# Designing a minibinder against a DUF4375 protein

A tyrosine flanked by acidic residues is the landmark of this site on the DUF4375 domain-containing protein from Aliicoccus persicus. The surface around it is mostly helical and rich in glutamate and aspartate. Facing it is a 94-residue minibinder.

Target sequence: MDKLLVKANATADDKWNRLVDALYSEESFDNVALNHLLTSLDFYNEVASGGFEGVLEAYEEQIDEDGINATKEAIAESLNYIDADRAAGIVSSTFPTLKNAMEKYDRALENRELTQVQEEGFVITFNNVMKKYRNLGEGYLHDKIVNFISENDQELFSIE

Starting binder: MRRRFLREILRRFRAVMRRIFRLVFHAPEDEENERFKELIYEGHREFGGNPIEMFLMFLEEAPDRLEYYYEQLSEDEQEDLLEFVEIFEEELRR

Modelled complex:
Amino acid sequence: MDKLLVKANATADDKWNRLVDALYSEESFDNVALNHLLTSLDFYNEVASGGFEGVLEAYEEQIDEDGINATKEAIAESLNYIDADRAAGIVSSTFPTLKNAMEKYDRALENRELTQVQEEGFVITFNNVMKKYRNLGEGYLHDKIVNFISENDQELFSIE
Amino acid sequence: MRRRFLREILRRFRAVMRRIFRLVFHAPEDEENERFKELIYEGHREFGGNPIEMFLMFLEEAPDRLEYYYEQLSEDEQEDLLEFVEIFEEELRR
């Protein structure tokens, strides 16, 4: 598929809905802008659902297969593509640290060696990154997605 | 211990909710399924698809349709969802 099909009078909400449909229908596209937008939307949704712990959980298969560095670069590339440079910077600079913290926590838990200090360190690490993300401003990534859709309409959508 | 337990329950719940979303978007078109899709669209516009908010919306707006998709889940997925509900209800009573 090359573009998302929408009705002639599709609203901004209709276009957002079409993206959600594409995400859960597991459609494939040969469209660079659309693929970056969908990756950015998926990241936005996963942060909203489970924070950065949730994001790492959602990308676990990709991280296991490709490694944390390749995975963070792919996500950051998509965020940069939609002009969400500050969010991309957070991903690029923090994901290896977050993955390491998660691995240490999981290993200690598996070995029944998890201490209160280790648990507190895990929480602080993830909360600090979420604080950086929230400091970007309420609606930062949402607004980047909305703007990208508006500015790239003809590249993303075609009329049914 | 309690934090560790809650983290795992919440993780499984998020996975089950993603599974429900996929079931909905792969289901045959009919009027009730399209209505349920509209709730999913709304939740993604309003809360970024936050699974707790979505679950509450489904319970309030379309409980029978939520049950329909619940019945299509595996036994393990059903158990994961019910375990979350039990814990969530307990936390609300506090």
């Amino acid at each position: 598929m090359d573009k998302l099909l929408v009705k002639a009078n599709a609203t901004a909400d209709d276009k957002w809905n079409r993206l959600v449909d594409a995400l859960y229908s597991e459609e494939s596209f040969d469209n660079v802008a659309l693929n970056h937008l969908l990756t950015s939307l998926d990241f936005y949704n996963e942060v909203a659902s489970g924070g950065f712990e949730g994001v790492l959980e959602a990308y676990e298969e990709q991280i296991d297969e490709d490694g944390i560095n390749a995975t963070k670069e792919a996500i950051a590339e998509s965020l940069n593509y939609i002009d969400a440079d500050r969010a991309a910077g957070i991903v690029s600079s923090t994901f290896p640290t977050l993955k390491n913290a998660m691995e240490k926590y999981d290993r200690a838990l598996e070995n029944r060696e998890l201490t209160q200090v280790q648990e507190e360190g895990f929480v602080i690490t993830f909360n600090n990154v979420m604080k950086k993300y929230r400091n970007l401003g309420e609606g930062y990534l949402h607004d980047k997605i909305v703007n990208f859709i508006s500015e790239n309409d003809q590249e993303l959508f075609s009329i049914e | 211990m309690r934090r560790r337990f809650l983290r795992e329950i919440l993780r499984r719940f998020r996975a089950v909710m993603r599974r429900i979303f996929r079931l909905v978007f792969h289901a045959p078109e009919d009027e009730e399924n399209e209505r349920f899709k509209e709730l999913i669209y709304e939740g993604h516009r309003e809360f970024g698809g936050n699974p707790i908010e979505m679950f509450l919306m489904f319970l309030e707006e379309a409980p029978d349709r939520l049950e329909y998709y619940y019945e299509q889940l595996s036994e393990d997925e059903q158990e994961d969802l019910l375990e979350f509900v039990e814990i969530f209800e307990e936390e609300l009573r506090r």

That tyrosine is the target's Y24, and the binder's F21, F25 and H44 gather around it. The binder's first helix lays a row of arginines along the site, while its second helix meets the target between D13 and Y24. All structures and outcomes here come from computer prediction, and none from laboratory measurement. Each step mutates the best design so far, called the reference, and is compared with it.

Step 1. With R11K in place, the binder is predicted to hold the target about as well as before. On the first helix, lysine rests against the target's E57 as arginine does, and adds a salt bridge to E60. The extra charge pair brings no evident benefit, so the reference stays.

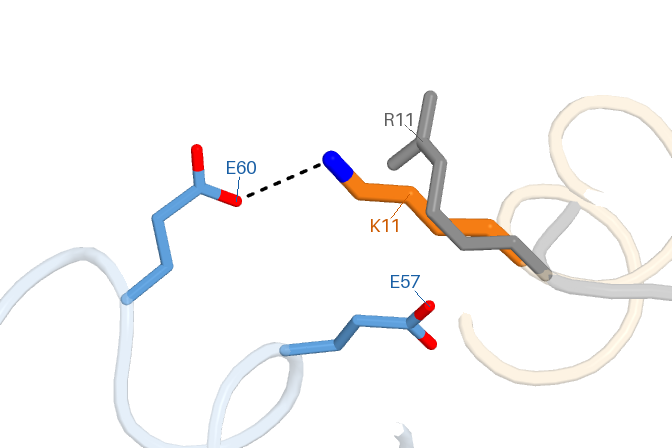
R11K beside target E57 and E60, with the old side chain in gray, the new one in orange and target residues in blue. Only one of the repeated predictions is pictured each time, with dashes for its possible hydrogen bonds; the description keeps to bonds found in a majority of the models.

Step 2. F21I seems to leave predicted affinity intact. Isoleucine takes over the phenylalanine's contact with target Y24, suggesting that this first-helix position does not require a ring. Elsewhere, the binder's R18 gains a salt bridge and its R45 loses one. The mutation is not kept.

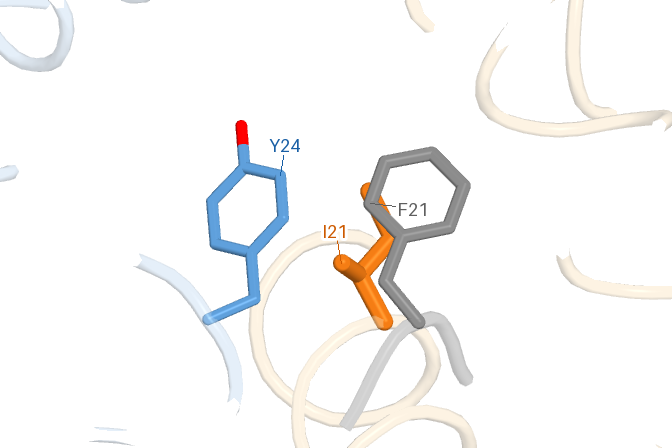
F21I beside target Y24.

Step 3. Predicted affinity for the R14K variant goes down. The first-helix arginine lies against the target's S49 and G50 and forms a salt bridge with E57, whereas lysine gives these up to pair with E46. Positive charge alone appears insufficient, perhaps because arginine's reach and flat, branched tip fit this spot. R14 stays.

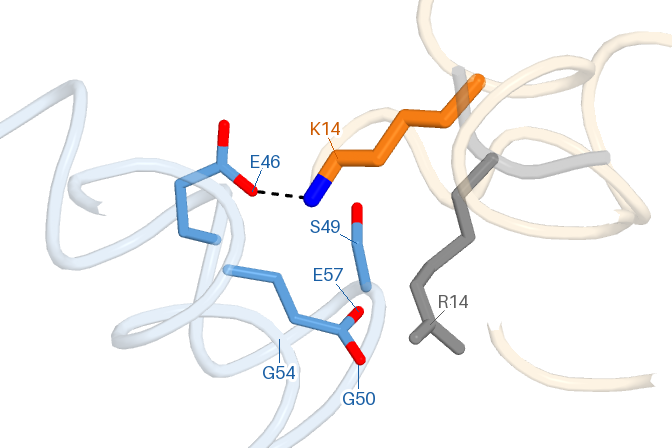
R14K with target E46, S49, G50 and E57.

Step 4. What R4K does, basically, is leave modelled binding as it was. Near the start of the first helix, either side chain leans on the target's L109. The variant adds a backbone hydrogen bond to target E119, with little apparent effect, and the reference is unchanged.

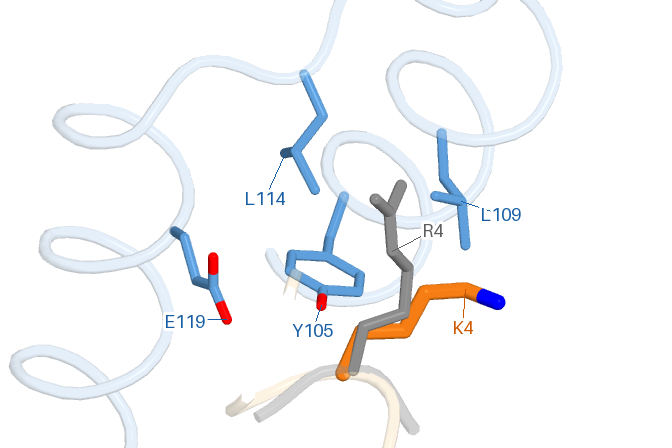
R4K near target L109 and E119.

Step 5. When you put R22Y, R45W and N50Q into the binder, expected affinity falls. Y22 has a hydrogen bond to target E26 in place of a salt bridge. On the second helix, W45 still touches target W16 and reaches H142 and V146, but loses the salt bridge to D13 and the hydrogen bond to N17. Loop residue 50 only grazes target A48 and S49 either way. Losing charge pairs is a plausible cost, though no single mutation can be blamed, and all three are dropped.

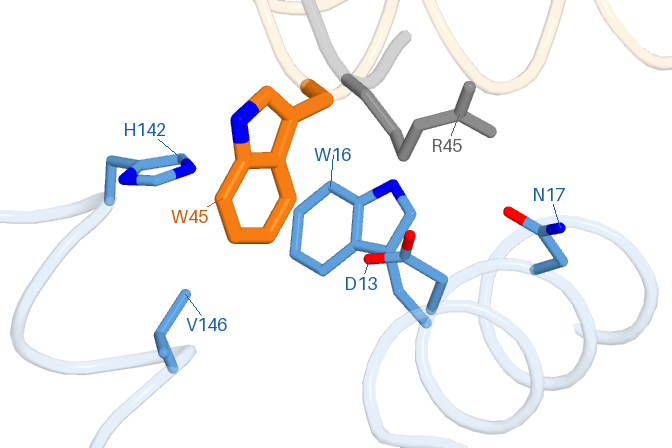
R45W among target D13, W16, N17, H142 and V146.

Step 6. With F25Y in place, the binder is predicted to bind far worse. The first-helix phenylalanine sits against the target's D21 and Y24. The variant cannot be placed reliably on the target, so there are no new contacts to interpret. One possibility is that the added hydroxyl has no room, or is buried without a partner. F25 stays.

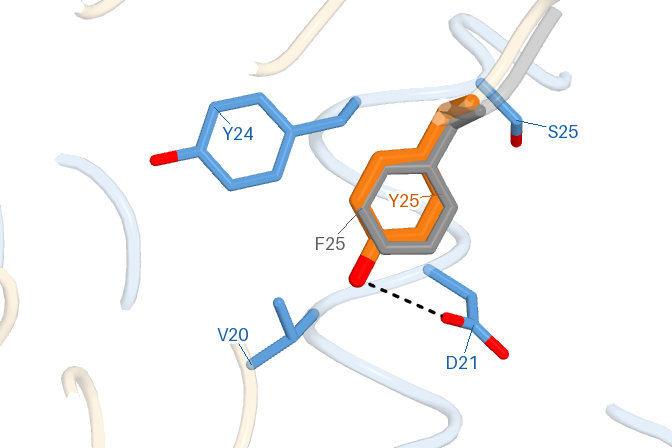
F25Y with target V20, D21, Y24 and S25.

Step 7. R4S seems to enhance predicted affinity. Serine touches target L109 as arginine does, and farther along the helix the binder's H26 gains contact with target E26. The contacts do not really explain the gain, although a small neutral residue may suit a leucine neighbor better than a long charged one. This variant becomes the reference.

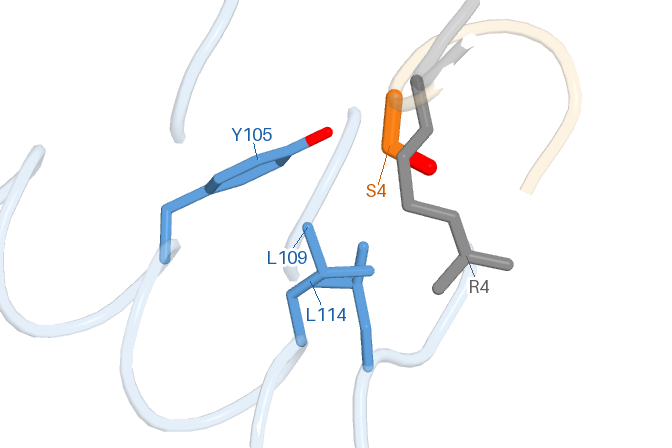
R4S near target Y105, L109 and L114.

Step 8. What R7E does is sharply reduce modelled binding. The first-helix arginine lies against the target's E53 and F122 and forms a salt bridge with E53. Glutamate instead puts a negative charge next to that same acid, making repulsion the likely problem. Binder residues R45 and N50 also lose contacts, and the mutation is discarded.

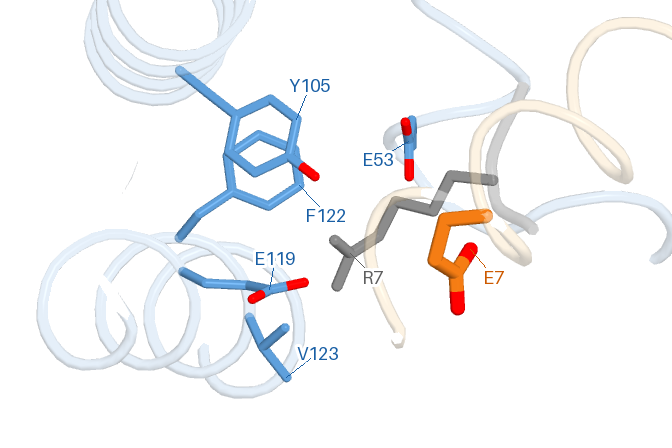
R7E with target E53, Y105 and F122.

Step 9. Predicted affinity for the R14E variant goes down steeply. Arginine's contact with target G50 and its salt bridge to E57 give way to two acids side by side. The binder's R11 picks up a bridge to E57, apparently without making up the loss. Reversing the charge seems to cost more than the lysine swap of step 3, and R14 stays.

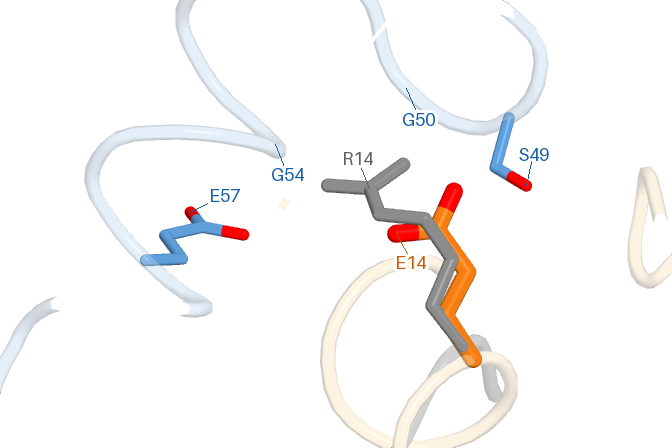
R14E with target S49, G50, G54 and E57.

Step 10. When you put R3F, R22K and P51L into the binder, computed affinity rises. R3 touches only target E119, while F3 spreads across Y105, E119, F122 and V123, a largely hydrophobic patch that suits a ring. K22 preserves the salt bridge to target E26. On the third helix, L51 keeps contact with target S49 and adds a backbone hydrogen bond to it, plausibly because leucine has the amide hydrogen that proline lacks. The binder's R7 also gains contacts with target Y105 and D106, while its Y41 loses a hydrogen bond to D21. The credit belongs to the set, and all three mutations enter the reference.

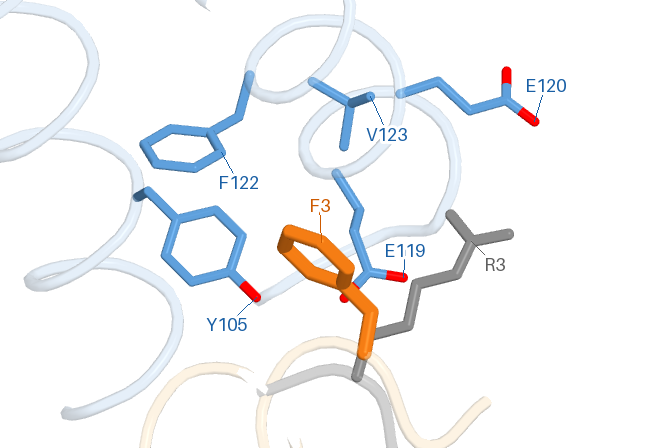
R3F with target Y105, E119, F122 and V123.

Step 11. With I40L in place, the binder is expected to bind about the same. This second-helix position only brushes the target's V20 and Y24 with either side chain, so reshaping it probably matters little. The reference keeps I40.

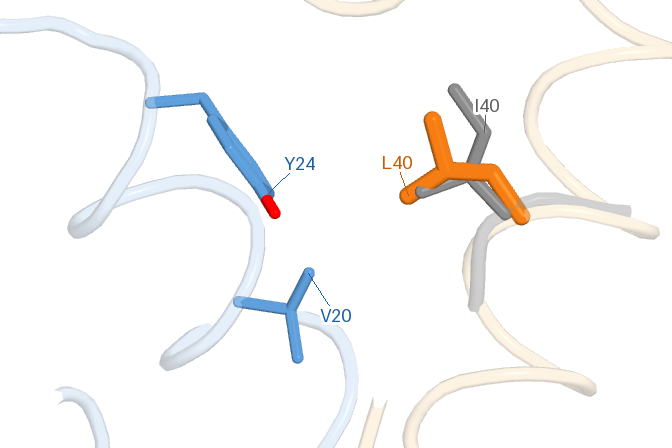
I40L near target V20 and Y24.

Step 12. F3L seems to leave computed affinity intact. Leucine keeps the contacts with target Y105 and E119 but no longer reaches F122 or V123, while the neighboring binder residue S4 gains a backbone hydrogen bond to Y105. A smaller hydrophobic side chain appears sufficient here, but with no gain, F3 stays.

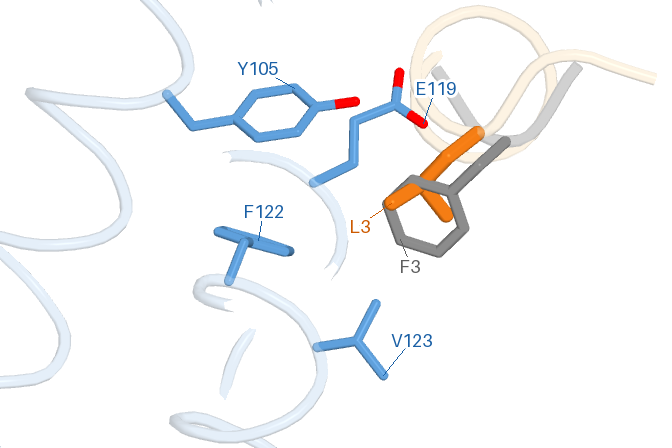
F3L with target Y105, E119, F122 and V123.

Step 13. Predicted affinity for R11K, now made on the updated reference, stays about the same. As in step 1, lysine keeps the contact with target E57 and adds a salt bridge to E60. Such pairs may earn little when water competes for both charges. R11 remains.

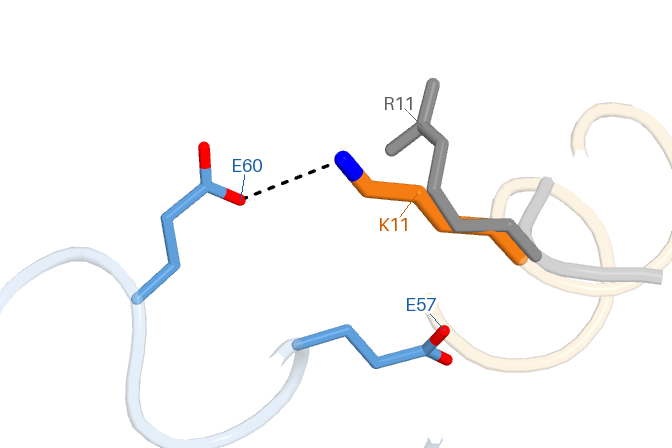
R11K beside target E57 and E60.

Step 14. What R7L does, basically, is leave predicted binding where it was. Leucine still lies against the target's E53, Y105 and F122, but cannot form arginine's salt bridges to E53 and D106. The binder's R11 and R14 both take up bridges to E53, which may compensate. Read alongside step 8, this suggests that the position tolerates losing its positive charge but not gaining a negative one. The reference keeps R7.

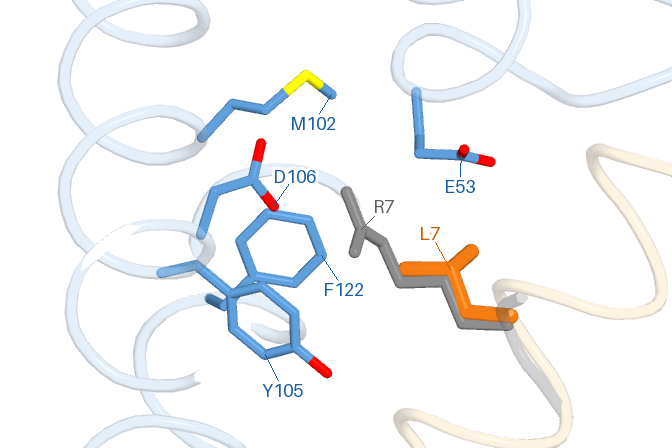
R7L among target E53, Y105, D106 and F122.

Step 15. When you put Y41N into the binder, modelled affinity falls. From the second helix, tyrosine covers the target's N17, V20 and D21, whereas asparagine reaches only N17. The binder's L51 also loses its backbone hydrogen bond to target S49. The shorter side chain probably leaves too much surface uncovered, and Y41 stays.

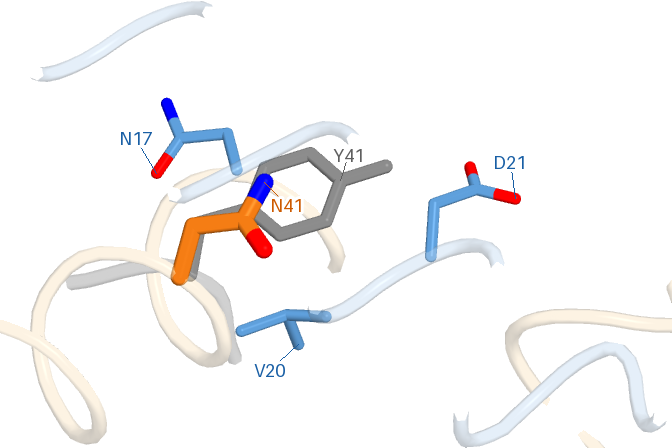
Y41N with target N17, V20 and D21.

Step 16. With R14V, H26F and I40V in place, the binder is predicted to bind worse. V14 makes no lasting contact, giving up target G50 and E57. At the end of the first helix, F26 still touches target E26 but loses histidine's contact with S25, including a hydrogen bond to its backbone. V40, like isoleucine, only skims target V20 and Y24. Earlier steps make the loss of R14 a suspect, but the effects cannot be separated, and none of the three is kept.

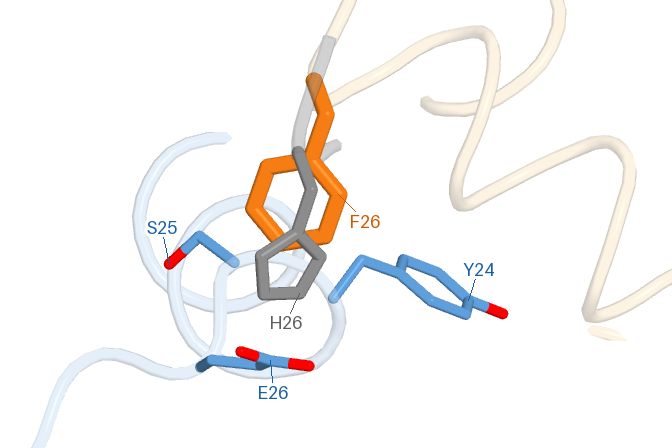
H26F beside target Y24, S25 and E26.

Step 17. Y41A seems to diminish predicted affinity. Like asparagine, alanine keeps target N17 but loses V20 and D21, and the binder's L51 again loses its hydrogen bond. New hydrogen bonds from binder H44 and G49 to target N45 and S49, respectively, do not rescue it. A polar and a nonpolar replacement both fall short, which points to the ring's size as the useful feature. Y41 is retained.

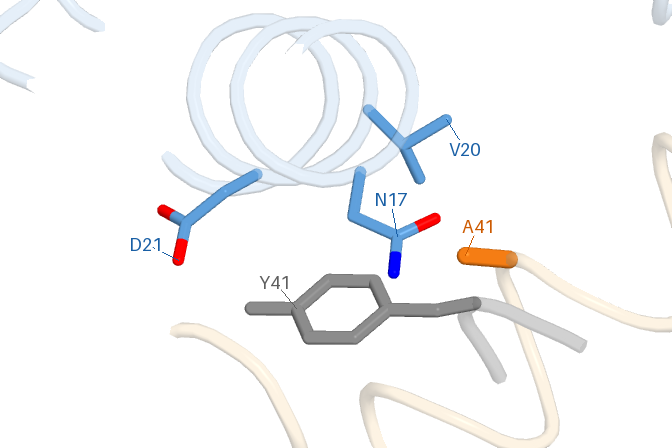
Y41A with target N17, V20 and D21.

Step 18. What F21L does is boost modelled binding. Leucine rests on target Y24 as phenylalanine does, and the binder's R18 gains contact with target A58. Since isoleucine makes no clear difference in step 2, on an earlier reference, leucine's particular shape may matter, though the contacts alone do not show why. The mutation is carried forward.

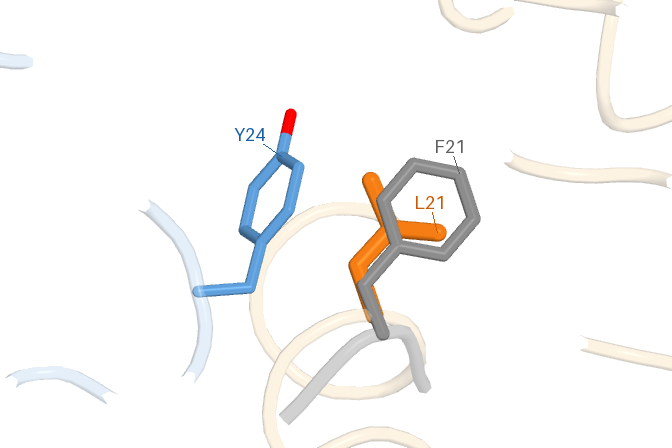
F21L beside target Y24.

The best design overall is the one from step 18, carrying R3F, R4S, F21L, R22K and P51L. It is predicted to bind far better than the starting binder, and its interface is modelled with confidence.

Final binder: MRFSFLREILRRFRAVMRRILKLVFHAPEDEENERFKELIYEGHREFGGNLIEMFLMFLEEAPDRLEYYYEQLSEDEQEDLLEFVEIFEEELRR

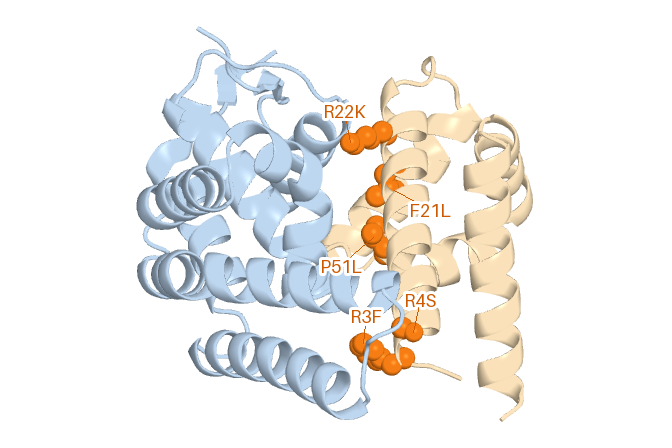
The whole final complex, with the target in pale blue, the binder in pale orange and side chains that differ from the start as orange spheres.

So what does this target want? The predictions favor a binder that meets its acids with positive charge and covers its hydrophobic patches with well-fitted side chains. The clearest preferences are arginine at binder position 14, facing target G50 and E57, phenylalanine at 25, against D21 and Y24, and a large residue such as tyrosine at 41, across N17, V20 and D21. Leucine is the best of the residues tried at binder position 21, and serine the best at 4.

The predictions also favor F3, K22 and L51 as a group, with leucine serving about equally well at position 3. Position 7 accepts arginine or leucine, 11 accepts arginine or lysine, and 40 accepts isoleucine or leucine. The binder's R18, H26, H44 and R45 supply polar contacts, though none is tested alone. The changes to avoid are acidic residues at 7 or 14, a hydroxyl on the ring at 25, small side chains at 41, and even the seemingly mild swap to lysine at 14.